# Interface mutations in a minibinder for a Fibrobacter DUF4258 protein

The binder covers a surface of helices, strands and loops on a DUF4258 domain-containing protein from an unclassified Fibrobacter, where hydrophobic side chains lie among polar and acidic ones.

Target sequence: MYKGGSKQNIGVLTKAIRKGILYMNIKFSEHAKQRMHERGITEEQIIHFFVTNEGLLGLKLSDKDESNLLADALIDGKKYRLVYNAVEDILVTVFPLK

Starting binder, a helical protein of 93 residues: NDEEYVEELKEILEEMVAEFEKEVDQIIEKYKGDEQEMLKQLAASLFQYIGMVKAVVRVFMKMSGALEEMMELYREAIISLLKILQEKMDAHQ

In silico complex, binder last:
Amino acid sequence: MYKGGSKQNIGVLTKAIRKGILYMNIKFSEHAKQRMHERGITEEQIIHFFVTNEGLLGLKLSDKDESNLLADALIDGKKYRLVYNAVEDILVTVFPLK
Amino acid sequence: NDEEYVEELKEILEEMVAEFEKEVDQIIEKYKGDEQEMLKQLAASLFQYIGMVKAVVRVFMKMSGALEEMMELYREAIISLLKILQEKMDAHQ
């Protein structure tokens, strides 16, 4: 390991790690899978959204769980709120938006 | 020893969080007037830094048995990234 604290050392480490991030291993809770099934949303569509951020309408932190990110997304012409736990790497649930 | 690895990880994560905050400031300034592109760039930066934090913590957990302490640092770093982004986005509005 380098000395730590150096911007150059952090930059080298982050560049190497960055090549691996494109394949985020997002998990899906059983609740989220059920909601996705009801709405016709596939796991591939969710993964594509997080990889590309296409269709992103908004981001905010959950008031109830500081580990949860609320991402509003346009998927297949419809608006959804995705509840993603950033600490556990899991999609907790999905809601339709109007 | 384990405690030295924990302190080194803490320093690296604090620097990553500080770098993220600077990057968020730069994105907001660069993409003024293009709110949709700004949002996309902020999200991309957030997910990138979440991934980098995870990767660094995973490396350190292989070198040290201080798993509970390292998980605490991990959680704190992730939550800091989220809070920084929300605070910056709120202040921009």

All structures are models, and each mutation's effect on binding is computed, not measured. Each trial mutates the best binder so far, called the parent sequence, and is compared with it.

## Trial 1: L to F at position 39

Binder L39, in helix 2, lies against target L56, L57, G58 and L59. Predicted affinity falls, and the mutation is dropped. F39 reaches only L56 and G58, and binder I12 loses target I10. The rigid ring may fit less well than leucine.

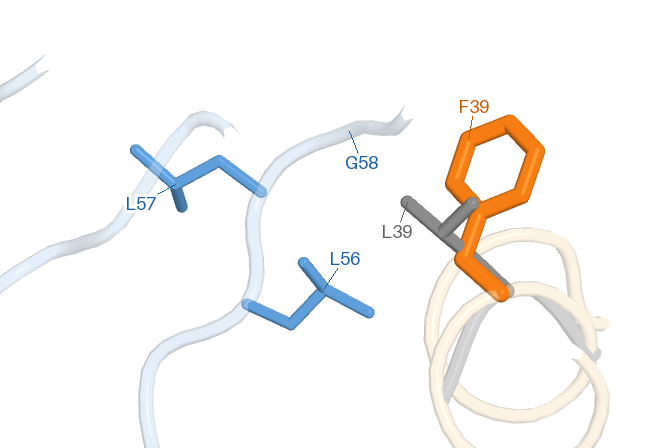
L to F at position 39, with the old side chain (gray) overlaid on the pose of the new (orange), beside target L56, L57 and G58 (blue). Only one of the repeated predictions is pictured each time, with dashes for its possible hydrogen bonds; some don't hold up in repeat predictions, and the text doesn't count them.

## Trial 2: L to Y at position 46, V to T at position 56

In helix 2, binder L46 contacts target L69, and binder V56 grazes target I17. The pair is predicted to bind worse and is discarded. Both new residues keep those contacts, but others shift: binder F47 loses target N53, and binder L82 trades target A86 for L69. Both mutations add polarity, and this trial cannot separate their effects.

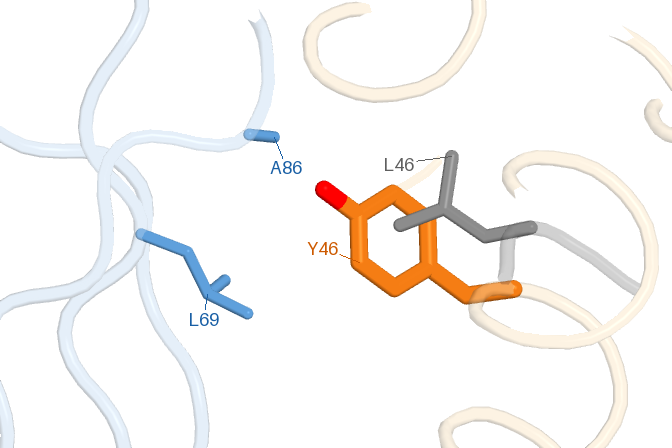
L to Y at position 46, with target L69 and A86.

## Trial 3: L to Y at position 46

Binder L46, against target L69, now changes alone. The predicted effect is negative, so leucine stays. Y46 still meets L69, and binder L82 again moves from target A86 to L69, suggesting that the larger ring disturbs neighbouring packing.

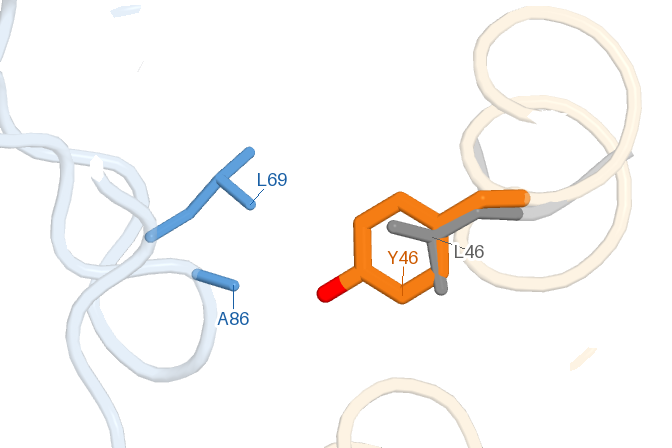
L to Y at position 46, beside target L69 and A86.

## Trial 4: F to M at position 47

Binder F47, in helix 2, rests on target F50, N53 and L69. Predicted affinity is about unchanged, and the parent sequence stands. M47 retains only F50, so a flexible hydrophobic side chain appears sufficient.

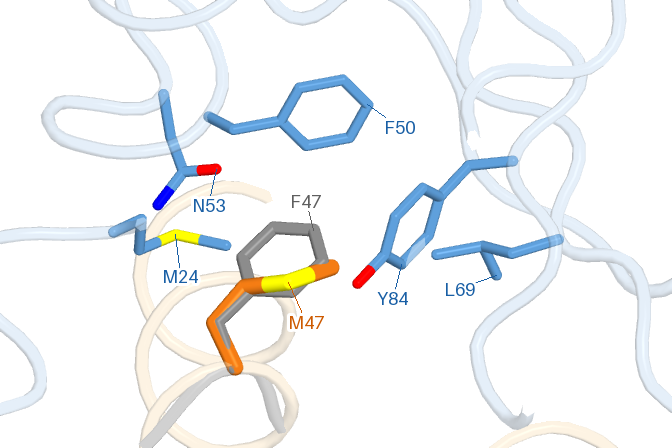
F to M at position 47, among target M24, F50, N53, L69 and Y84.

## Trial 5: K to H at position 54

Binder K54, in helix 2, forms a salt bridge with target D89. Predicted affinity rises, and H54 enters the parent sequence. Histidine stays against D89 and replaces the salt bridge with a hydrogen bond to the target A86 backbone, while binder K40 gains target N53. A compact ring may hold a polar contact at less cost in flexibility than lysine.

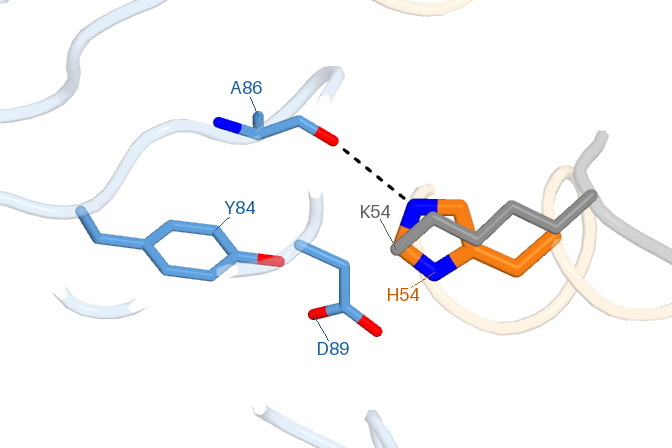
K to H at position 54, with target Y84, A86 and D89.

## Trial 6: K to E at position 40

Binder K40, in helix 2, touches target N53. The predicted effect is neutral, and lysine stays. E40 only brushes target N53 and L56, and its charge seems to matter little.

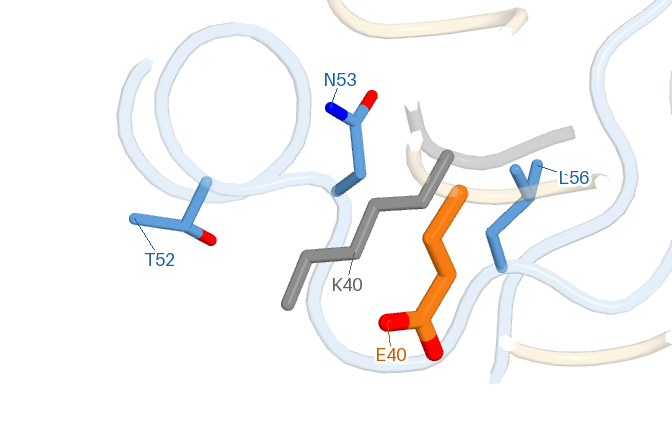
K to E at position 40, near target T52, N53 and L56.

## Trial 7: L to E at position 82

Binder L82, in helix 3, sits among target L61, S67 and A86. Predicted affinity falls sharply, and the variant is rejected. No reliable bound arrangement emerges, so its contacts are unknown. Burying a charge in this largely nonpolar site is the likely penalty.

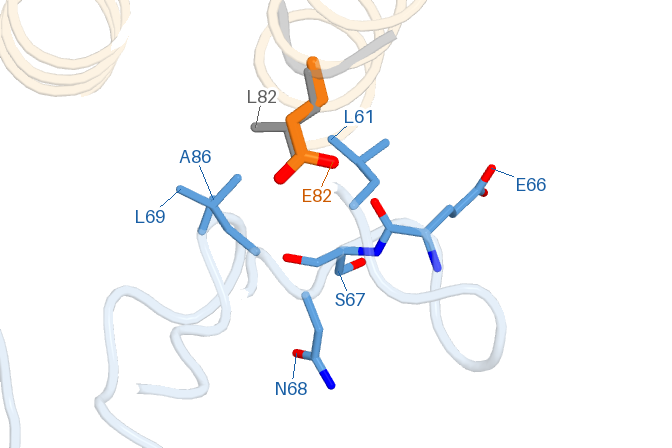
L to E at position 82, overlaid on the parent sequence's pose, near target L61, S67, L69 and A86.

## Trial 8: A to V at position 44

Binder A44, in helix 2, lightly touches target N53. The variant is a poorer predicted binder and is set aside. V44 makes a backbone hydrogen bond to N53, while binder K40 loses N53 and binder F47 gains target Y84. Valine branches close to the backbone, which may suit this helical site poorly.

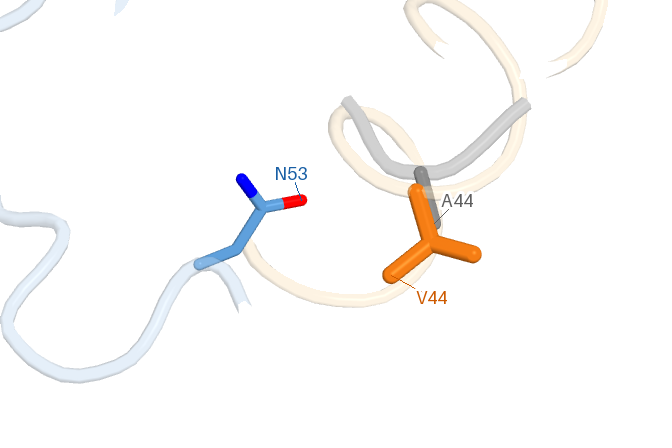
A to V at position 44, beside target N53.

## Trial 9: L to F at position 39

In the parent sequence carrying H54, binder L39 contacts target L56. The predicted effect is strongly negative, and leucine remains. F39 spans target L56 through L59, and binder I79 gains target S67. These broader contacts do not explain the loss.

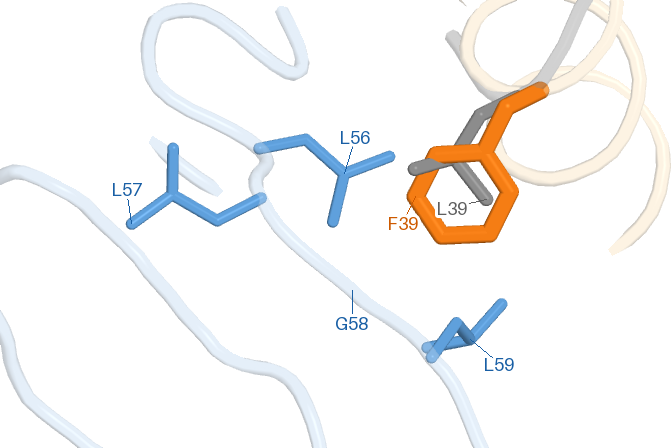
L to F at position 39, along target L56, L57, G58 and L59.

## Trial 10: K to R at position 40

Binder K40 lies against target N53. Predicted affinity holds steady, and the mutation is not adopted. R40 merely skims target T52, N53 and L56, consistent with a tolerant position at the interface edge.

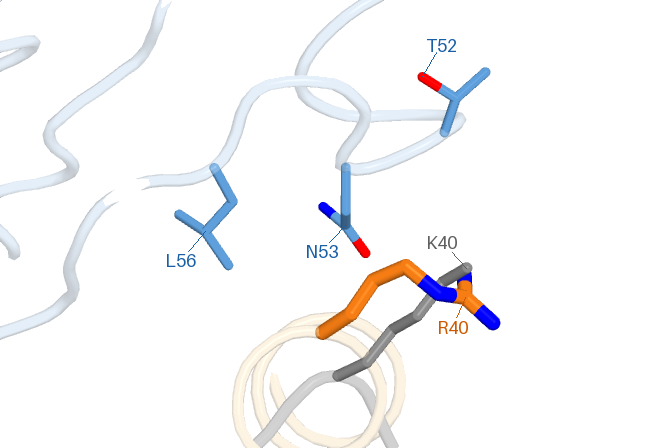
K to R at position 40, near target T52, N53 and L56.

## Trial 11: E to D at position 19

Binder E19, in helix 1, forms a salt bridge with target R18. The variant is predicted to bind about equally well and is not kept. The shorter D19 has no persistent target contact, suggesting that the bridge contributes little.

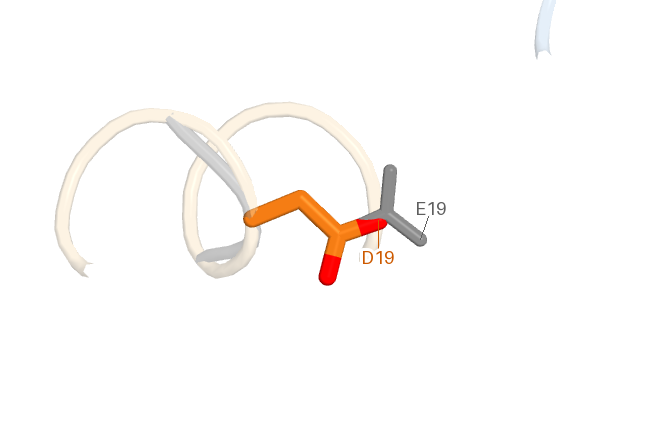
E to D at position 19, with the old binder overlaid on the new pose and no target residue close enough to draw.

## Trial 12: K to N at position 83, M to F at position 89

In helix 3, binder K83 forms a salt bridge with target E66, and binder M89 grazes target L59. The variant is a far poorer predicted binder and is dropped. Neither new residue keeps a steady target contact. Losing the bridge is a plausible cause, but neither mutation is tested alone.

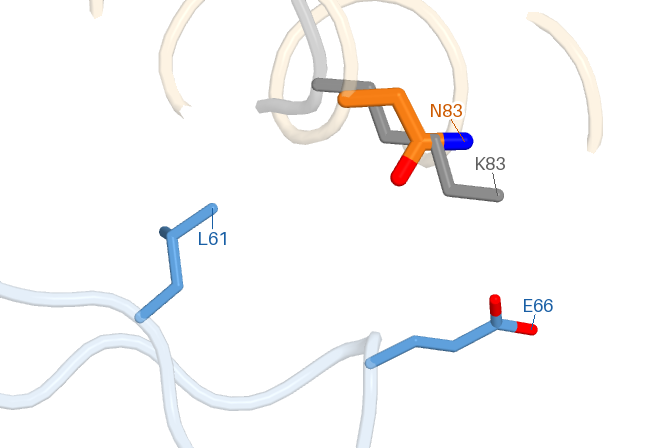
K to N at position 83, with target L61 and E66.

## Trial 13: E to H at position 8, R to F at position 75

Binder E8, in helix 1, contacts target I10, and binder R75, in helix 3, brushes target S67 and V87. Predicted affinity hardly moves, so the parent sequence stands. H8 meets target K7 and I10, and F75 rests on V87. The added packing may be unimportant, or the two effects may cancel.

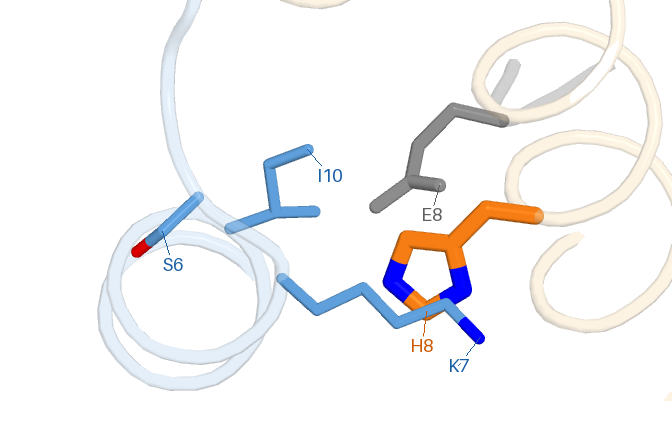
E to H at position 8, near target S6, K7 and I10.

## Trial 14: E to S at position 8

Binder E8 lies against target I10. The variant is predicted to bind better, and S8 is carried forward. Serine only grazes target S6, while binder Y74 gains a hydrogen bond to the target A86 backbone. A small side chain may relieve crowding near I10, which histidine would not do.

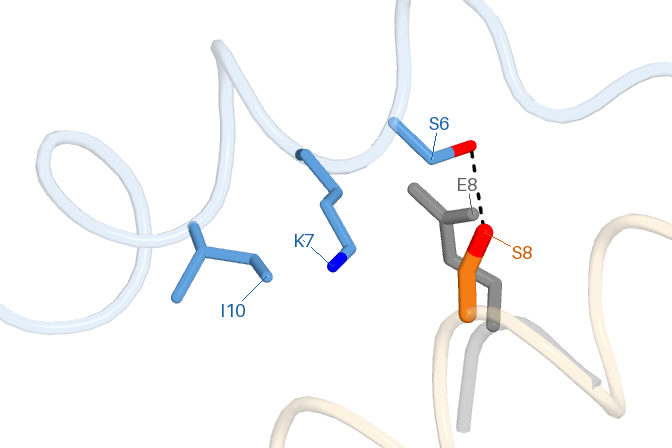
E to S at position 8, near target S6, K7 and I10.

## Trial 15: A to M at position 44

Binder A44 now makes a backbone hydrogen bond to target N53. The predicted effect is neutral, and alanine stays. M44 preserves the bond. Since long, unbranched methionine is tolerated, valine's penalty probably reflects shape more than size.

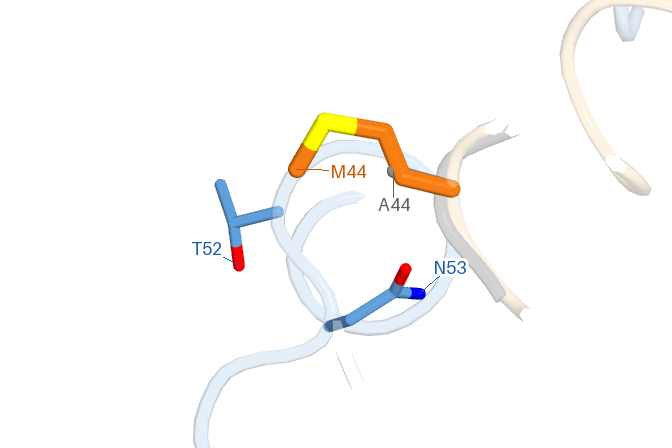
A to M at position 44, beside target T52 and N53.

## Trial 16: A to V at position 55

Binder A55, in helix 2, touches target I17. Predicted binding is similar, leaving the parent sequence unchanged. V55 meets the same residue, and its extra bulk apparently adds little.

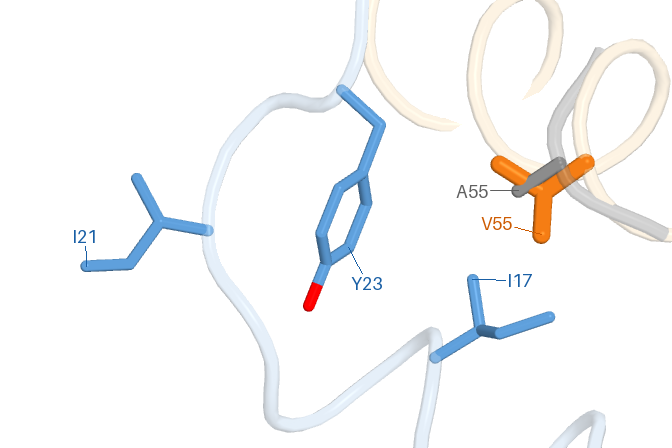
A to V at position 55, with target I17, I21 and Y23.

## Trial 17: L to F at position 39, Q to L at position 86

Binder L39 contacts target L56 and G58, while binder Q86, in helix 3, lies on target L61 and hydrogen bonds to its backbone. Predicted affinity falls steeply, and both mutations are discarded. F39 spans target L56 through L59, and L86 touches L61 without the hydrogen bond. That loss may contribute, but F39 is unfavorable alone and could account for the result.

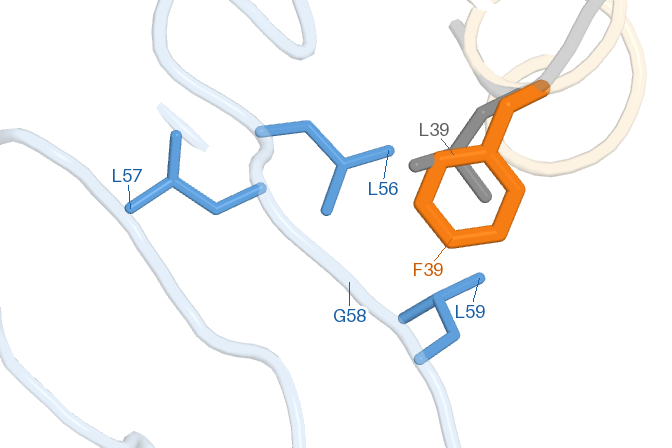
L to F at position 39, against target L56, L57, G58 and L59.

## Trial 18: E to R at position 19, G to L at position 51

Neither binder E19 nor binder G51, in helix 2, has a persistent target contact in this parent sequence. Predicted affinity rises, and both mutations are kept. R19 meets target K7 and I10, and L51 nestles among target I17, L22, Y23 and M24. Binder E15, M16 and Q48 gain target S6, I10 and I17, respectively, while binder M52 loses target R18. Leucine plausibly fills a hydrophobic gap left by glycine, although neither mutation's share is isolated.

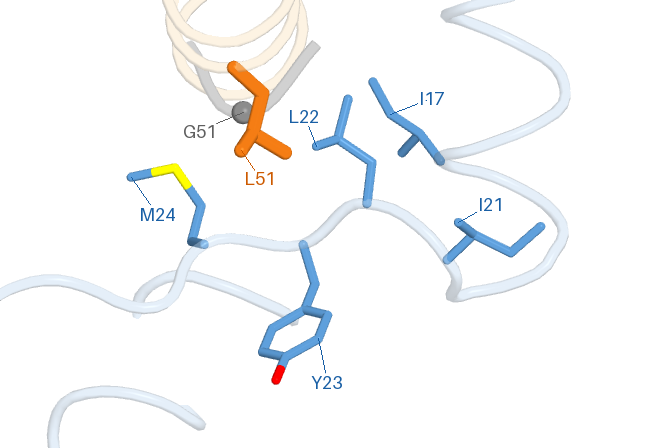
G to L at position 51, among target I17, I21, L22, Y23 and M24.

## The final design

The best design comes from trial 18 and carries S8, R19, L51 and H54. It is predicted to bind far better than the starting binder, and its interface is modelled with confidence.

Final sequence: NDEEYVESLKEILEEMVARFEKEVDQIIEKYKGDEQEMLKQLAASLFQYILMVHAVVRVFMKMSGALEEMMELYREAIISLLKILQEKMDAHQ

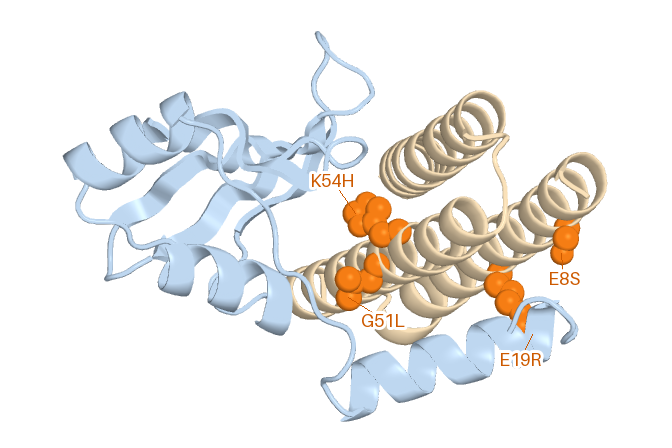
The final complex, with the target pale blue, the binder pale orange and side chains that differ from the start as orange spheres.

## What this target wants from a binder

The predictions favor a hydrophobic core to the interface on binder helices 2 and 3. Leucine suits position 39 against target L56 and G58, position 46 against target L69, and position 82 against target L61 and A86. Position 47 accepts phenylalanine or methionine against target F50.

Around this core, the favored design has polar anchors: binder H54 and Y74 bond to the target backbone at A86, binder K83 pairs with target E66, and binder Q86 lies on target L61. The evidence for K83 and Q86 comes only from paired mutations. A small serine is favored at position 8. So is the combination of binder L51, in the patch around target I17 and L22, with binder R19 beside target K7 and I10.

Binder positions 40 and 55 tolerate the substitutions tried, without predicted gain. The predictions disfavor phenylalanine at 39, tyrosine at 46, valine at 44, glutamate at 82, and N83 combined with F89. As F39 shows, touching more of the target does not by itself raise predicted affinity.